The surface this nanobody covers is mostly helical and belongs to a DNA-binding protein. It offers a nonpolar patch of valines and alanines, bordered by arginines, and a second stretch rich in aromatic and charged side chains.

Target sequence: MNNVKSYSPREQDYIRRVAGKVPADVMAAALGRTRNSLVNWANRHGISLRVPYGILKKHWPEYAEKMTKGGRNGAKER

Starting nanobody (VHH, 125 residues): EVQLVESGGGLVQPGGSLRLSCAASGFDLDLYFLSWVRQAPGKGLEWIGRINPMGDTAYNPSLKSLVTISRDNSKNTLYLQMNSLRAEDTATYYCARIPVLSISTLLNISAMKYWGQGTTVTVSS

All structures and binding effects here come from computer modelling, not from measurement. Residues are numbered sequentially along each chain, not by an antibody scheme. Mutations are always in the binder, and each design is built on and compared with the running best, which changes only when a design is favored.

How does D56E+R97L compare with the start? Binder Asp56 in CDR2 forms a salt bridge with target Arg10, while Arg97 in CDR3 grazes target His59.

Prediction: The calculation disfavors it and finds no reliable pose. Glutamate keeps the charge, so its extra length may suit the bridge poorly, or the loss of Arg97 may be responsible.

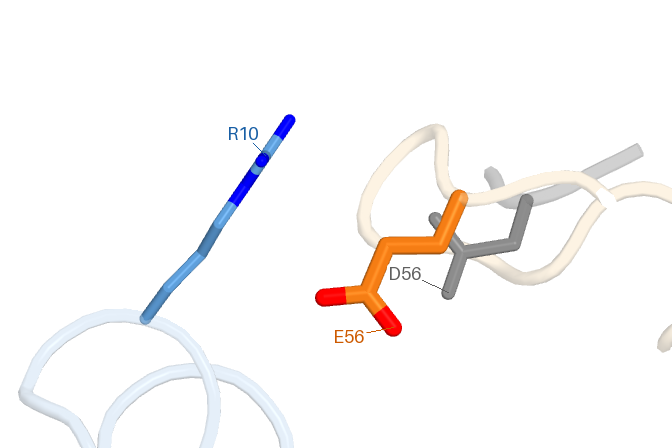
D56E beside target Arg10, with the old side chain gray, the new one orange and target residues blue. In every panel, a dashed line is a polar contact in that particular model; the text counts only contacts that most of the models share.

What follows from L31I+D56T? Binder Leu31 in CDR1 rests against target Val18, Lys21 and Val22, and Asp56 pairs with target Arg10.

Prediction: This design is disfavored, and its placement is uncertain. Threonine cannot form a salt bridge and isoleucine branches closer to the backbone, so either change could contribute.

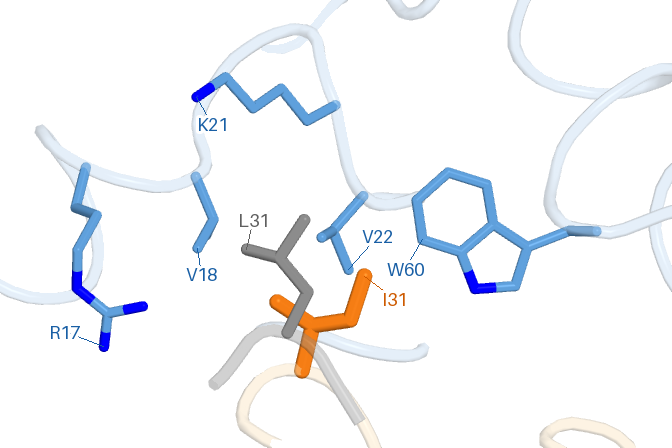
L31I among target Arg17, Val18, Lys21, Val22 and Trp60.

What does Y32N+P99Y do? Binder Tyr32 in CDR1 lies against target His59 and Trp60, hydrogen-bonding to the histidine. Pro99 in CDR3 only brushes target Glu62.

Prediction: The calculation favors the pair, which becomes the running best. Asn32 keeps contact with target Trp60, and Tyr99 spreads across target Glu62, Tyr63 and Lys66. Binder Val2, Leu31 and Phe33 gain packing too, though backbone hydrogen bonds to target Arg17 disappear. The new ring's broad contact plausibly outweighs the losses, but neither mutation is tested alone.

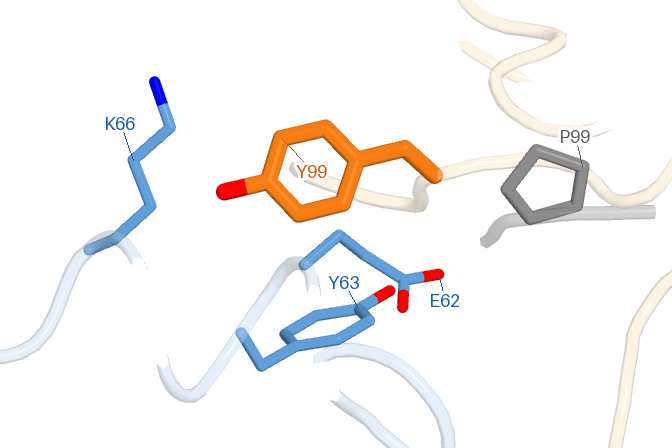
P99Y with target Glu62, Tyr63 and Lys66.

How does F27E+L31V fare? In CDR1, Phe27 skims target His59, and Leu31 now meets target Val18, Val22 and Trp60.

Prediction: It is strongly disfavored, with no dependable pose. Valine may be too short for the nonpolar patch, and replacing an aromatic ring with a charge may unsettle CDR1.

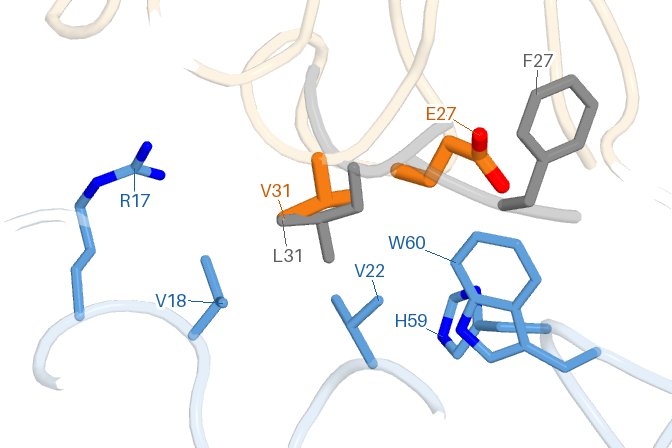
F27E+L31V near target Val18, Val22, His59 and Trp60.

What about L31I+T105S? Binder Leu31 has those same three partners, while Thr105 in CDR3 makes no lasting target contact.

Prediction: The result is disfavored. Ile31 keeps target Val22 and Trp60 but misses Val18, and binder Arg97 leaves target Trp60. Ser105 stays out of contact, so the altered shape at position 31 is the likelier cause.

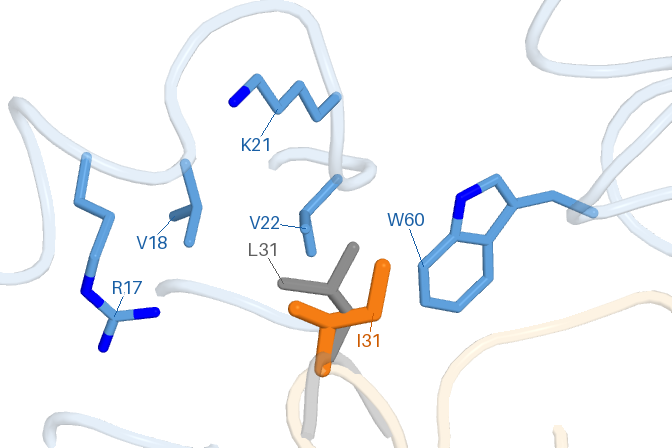
L31I with target Val18, Val22 and Trp60.

Where does N52S+I98P rank? Binder Asn52 in CDR2 now lightly touches target Ala30, as Ile98 in CDR3 does target Tyr63.

Prediction: Favored by the calculation, both mutations are carried forward. Ser52 has no stable contact and Pro98 just reaches target Glu62. Binder Tyr114 gains a hydrogen bond to that glutamate, while binder Leu31 loses target Trp60. The benefit may be indirect, through loop shape.

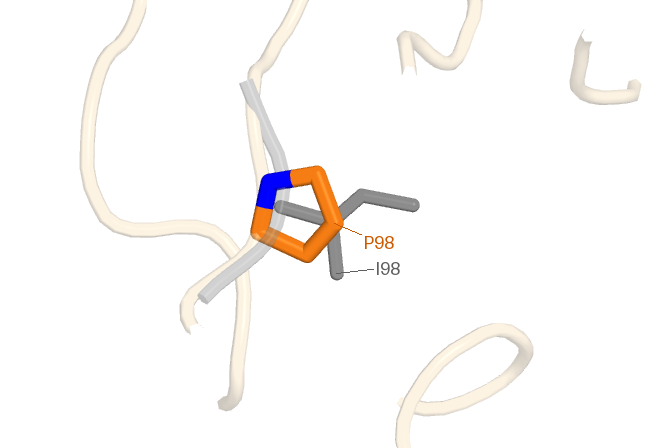
I98P, with no target residue near enough to draw.

What is the effect of N32Q+L101Y? Binder Asn32 sits against target Trp60, and Leu101 in CDR3 grazes target Asp25.

Prediction: The calculation disfavors this design. Both larger side chains merely keep the old contacts, and binder Arg97 loses target Trp60, perhaps displaced by the longer glutamine.

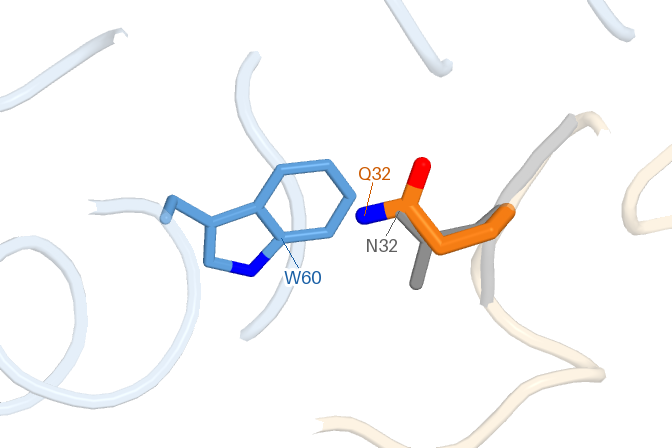
N32Q beside target Trp60.

How does L31E+D56F compare? Binder Leu31 covers target Val18 and Val22, and Asp56 bridges to target Arg10.

Prediction: It is heavily disfavored, and no trustworthy pose emerges. Placing a charge against valines while removing the arginine's acidic partner probably mismatches both sites.

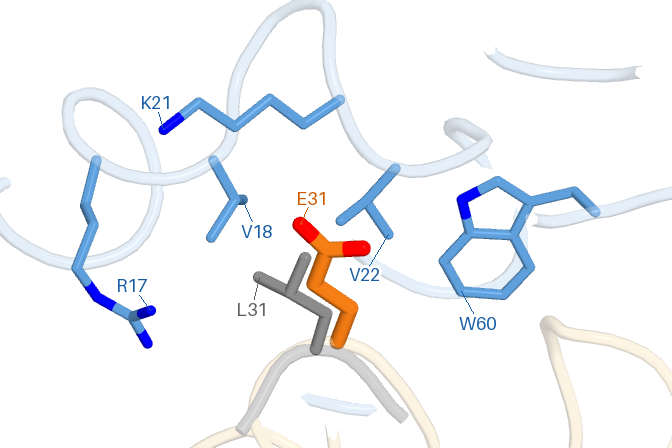
L31E laid onto the earlier design's pose, near target Val18, Val22 and Trp60.

What happens with P98I+Y99L? Binder Pro98 brushes target Glu62, while Tyr99 lies across target Glu62, Tyr63 and Lys66.

Prediction: The calculation strongly disfavors the pair. Ile98 makes no steady contact, Leu99 retains only target Glu62, and binder Asn32 and Arg97 lose contacts nearby. Since Ile98 appears in an earlier running best, losing the tyrosine ring is the likelier problem.

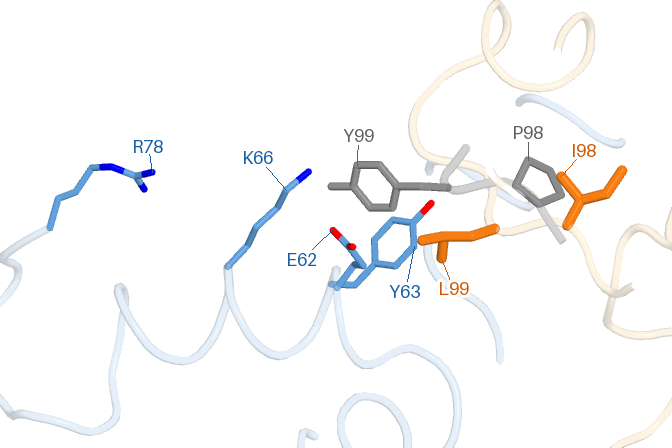
P98I+Y99L with target Glu62, Tyr63, Lys66 and Arg78.

What comes of P53W+Y114D? Binder Pro53 in CDR2 nestles against target Tyr14 and Ala30. Tyr114 in CDR3 contacts and hydrogen-bonds to target Glu62.

Prediction: This design is sharply disfavored and cannot be placed with confidence. Tryptophan may overfill the proline's site, and aspartate could repel the target glutamate.

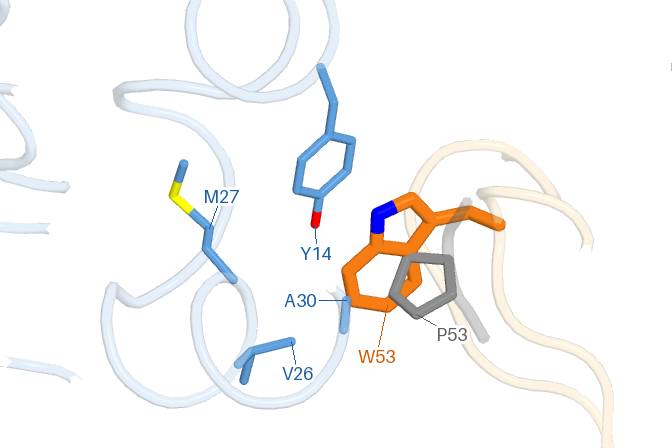
P53W near target Tyr14, Val26, Met27 and Ala30.

How does D30W+P53L fare? Binder Asp30 in CDR1 forms a salt bridge with target Arg17, and Pro53 meets target Tyr14 and Ala30.

Prediction: It is disfavored by a wide margin. Trp30 trades the bridge for contact with target Val18, and Leu53 adds target Val22 and Val26, but binder Met54, Arg97 and Tyr114 each lose packing. The added bulk apparently cannot repay the lost charge pair and disturbed fit.

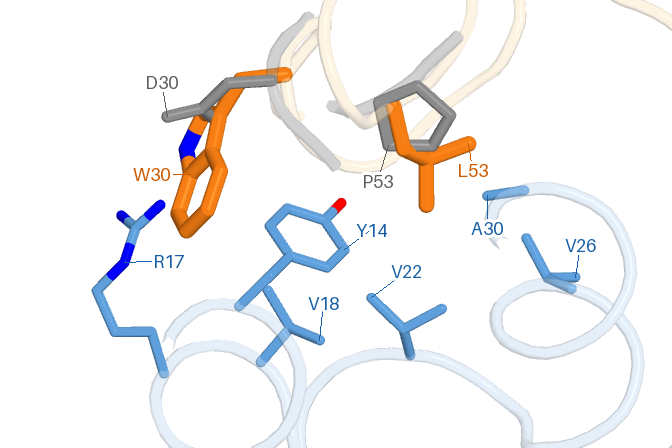
D30W+P53L among target Tyr14, Arg17, Val18, Val22, Val26 and Ala30.

What does D30S+N32Y do? Binder Asp30 pairs with target Arg17, and Asn32 leans on target Trp60.

Prediction: The calculation strongly disfavors it. Tyr32 keeps target Trp60, but Ser30 scarcely reaches Arg17, and binder Arg97 and Tyr99 shed contacts. The missing salt bridge at position 30, shared with the previous design, is a likely cause.

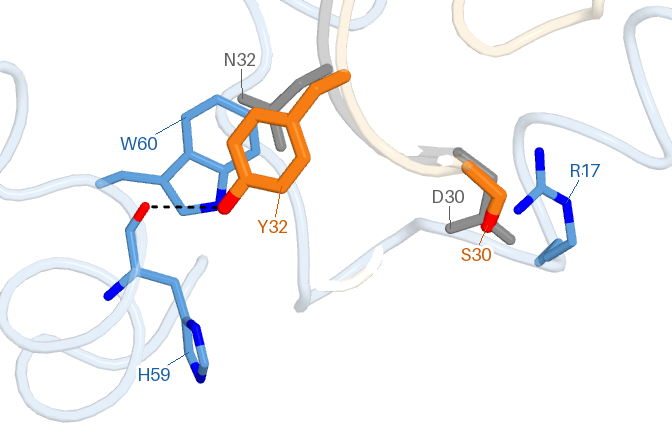
D30S+N32Y with target Arg17, His59 and Trp60.

Where does N32Y+P98V+L107N rank? Binder Asn32 contacts target Trp60, Pro98 skims target Glu62, and Leu107 in CDR3 has no regular partner.

Prediction: The trio is favored and becomes the running best. Tyr32 keeps target Trp60 and hydrogen-bonds to the backbone of target His59, while Val98 and Asn107 make no lasting contact. Binder Met54 gains target Glu11, though Arg97 loses its hold on target His59, Trp60 and Glu62. Tyrosine's reach may help with Asp30 still present, but the credit cannot be divided among the three.

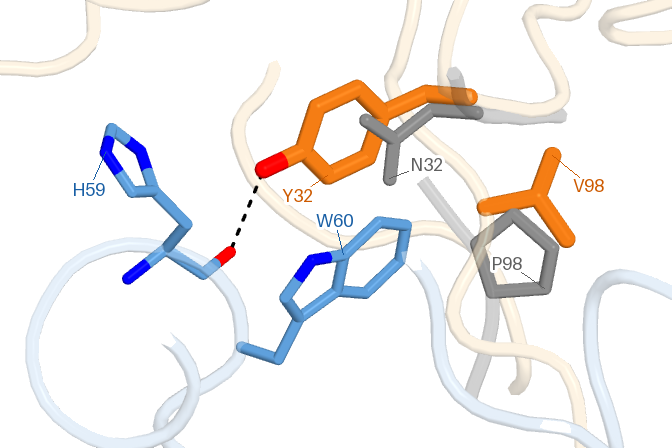
N32Y+P98V near target His59 and Trp60.

What follows from F33L+R97K+I103T? Binder Phe33 in CDR1 covers target Val26, Ala29 and Ala30. Arg97 grazes target His59, and Ile103 in CDR3 brushes target Ala29 and Gly32.

Prediction: These mutations are strongly disfavored. Leu33 misses target Val26, Thr103 is out of contact, and binder Met54 loses target Ala30. Thinner cover of this patch may outweigh the gains, which include Lys97 against target Trp60 and a salt bridge from binder Lys113 to target Glu62.

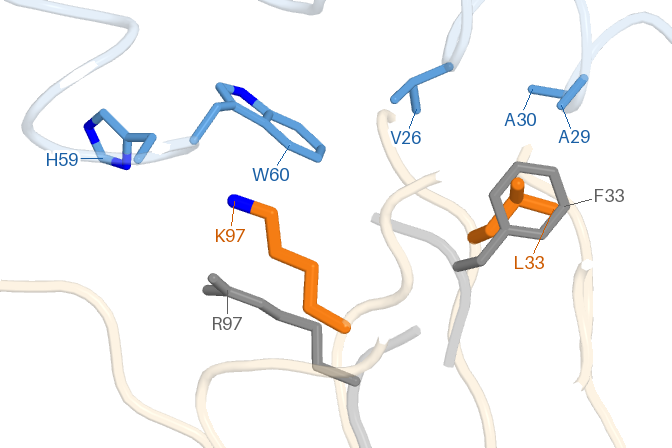
F33L+R97K with target Val26, Ala29, Ala30, His59 and Trp60.

What about Y32M+P53F+V100N? Binder Tyr32 engages target His59 and Trp60, and Pro53 meets target Tyr14 and Ala30. Val100 in CDR3 touches target Val26 and makes a backbone hydrogen bond to target Tyr63.

Prediction: Heavily disfavored, this design has no reliable pose. A lost hydroxyl, crowding at position 53 and a polar group facing a valine could all contribute.

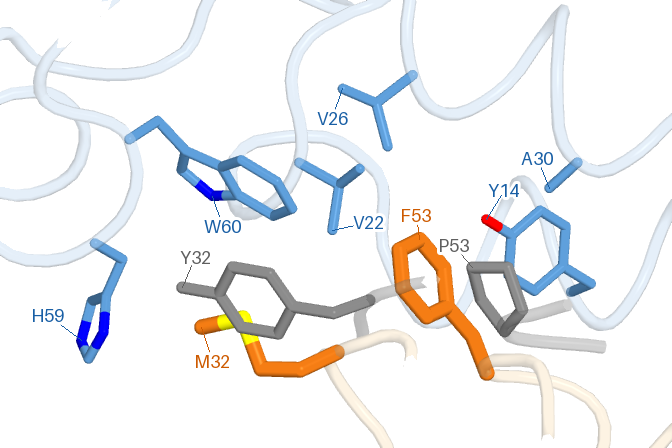
Y32M+P53F near target Tyr14, Val26, Ala30, His59 and Trp60.

How does F33M+P53A compare? Binder Phe33 spans target Val26, Ala29 and Ala30, while Pro53 adjoins target Tyr14 and Ala30.

Prediction: The calculation disfavors it by a large margin. Met33 has no steady contact. Ala53 keeps target Tyr14 and adds a backbone hydrogen bond to target Arg17, but both it and binder Met54 lose target Ala30, and Tyr32 loses its hydrogen bond. The two rigid rings probably fit this patch better than flexible or small replacements.

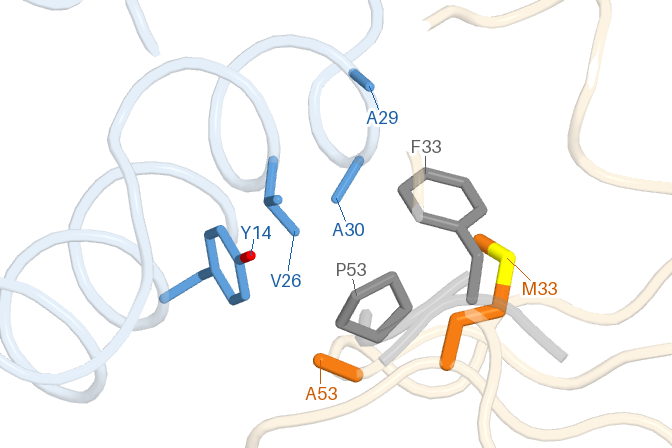
F33M+P53A with target Tyr14, Val26, Ala29 and Ala30.

What is the effect of Y32H+Y99H+N108L? Binder Tyr32 engages target His59 and Trp60, Tyr99 rests on target Glu62 and Tyr63, and Asn108 in CDR3 lacks a stable contact.

Prediction: This combination is disfavored. The histidines preserve the packing, Leu108 remains unengaged, and binder Arg97 regains a salt bridge to target Glu62. His32 lacks the hydrogen bond to target His59, which may matter, though the contacts explain the result only partly.

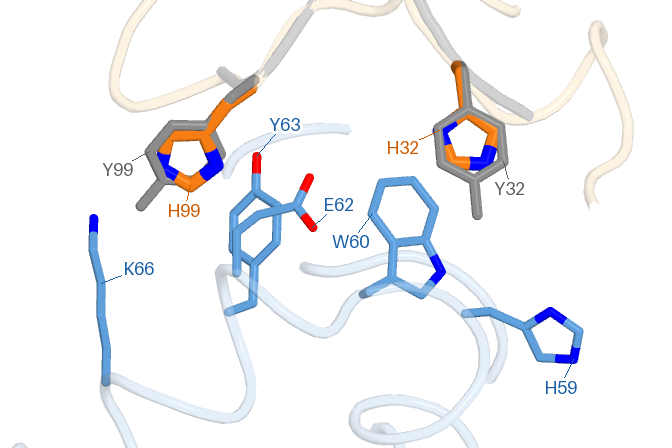
Y32H+Y99H among target His59, Trp60, Glu62, Tyr63 and Lys66.

What happens with G55Y+Y99F? Binder Gly55 in CDR2 just reaches target Arg10, and Tyr99 lies against target Glu62 and Tyr63.

Prediction: The calculation strongly disfavors the pair. The pose shifts, leaving Phe99 on target Pro61 and Tyr55 only grazing target Arg10. Binder Asp30 and Ser52 gain hydrogen bonds, but Tyr32 and Met54 lose theirs, and Phe33 leaves target Val26. Either the missing hydroxyl or the loss of glycine's backbone freedom could drive the shift.

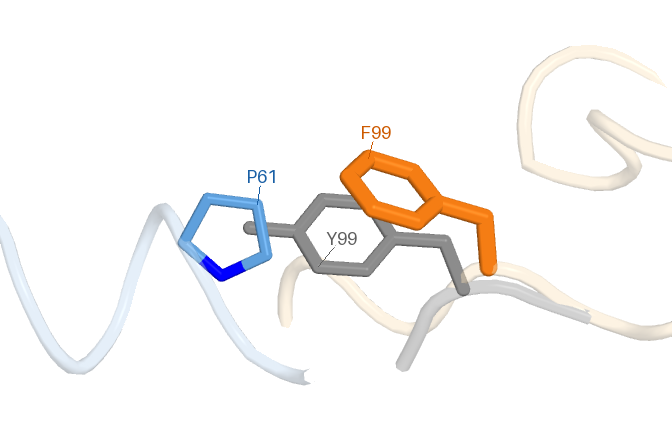
Y99F near target Pro61, with the old binder laid onto the new pose.

The overall best is the design produced by N32Y+P98V+L107N. With Tyr32 restored, it differs from the start by N52S+I98V+P99Y+L107N. The calculation strongly favors it over the start, with moderate confidence in the predicted interface.

Final sequence: EVQLVESGGGLVQPGGSLRLSCAASGFDLDLYFLSWVRQAPGKGLEWIGRISPMGDTAYNPSLKSLVTISRDNSKNTLYLQMNSLRAEDTATYYCARVYVLSISTLNNISAMKYWGQGTTVTVSS

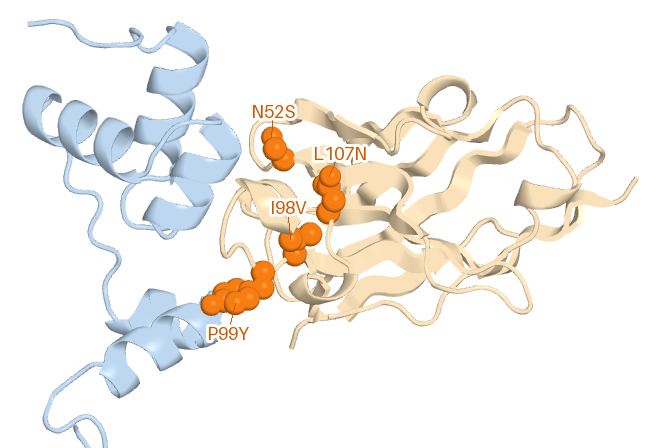
The whole final complex, with the target pale blue, the binder pale orange and side chains that differ from the start as orange spheres.

Against this target, the predictions favor a binder with aspartates at positions 30 and 56, paired with target Arg17 and Arg10. They favor closely fitted nonpolar side chains over the central patch: binder Leu31 on target Val22, Phe33 across target Val26, Ala29 and Ala30, Pro53 and Met54 on target Tyr14 and Ala30, and Val100 on target Val26. Along the aromatic stretch, they favor binder Tyr99 against target Glu62 and Tyr63, with tyrosine or, depending on context, asparagine at position 32 beside target Trp60.

Because the mutations come in groups, these preferences are inferences. The predictions argue against replacing either aspartate, reshaping or charging binder Leu31, exchanging Pro53 for something larger or smaller, and giving up Phe33 or Tyr99. Extra contacts elsewhere do not appear to make up for those losses.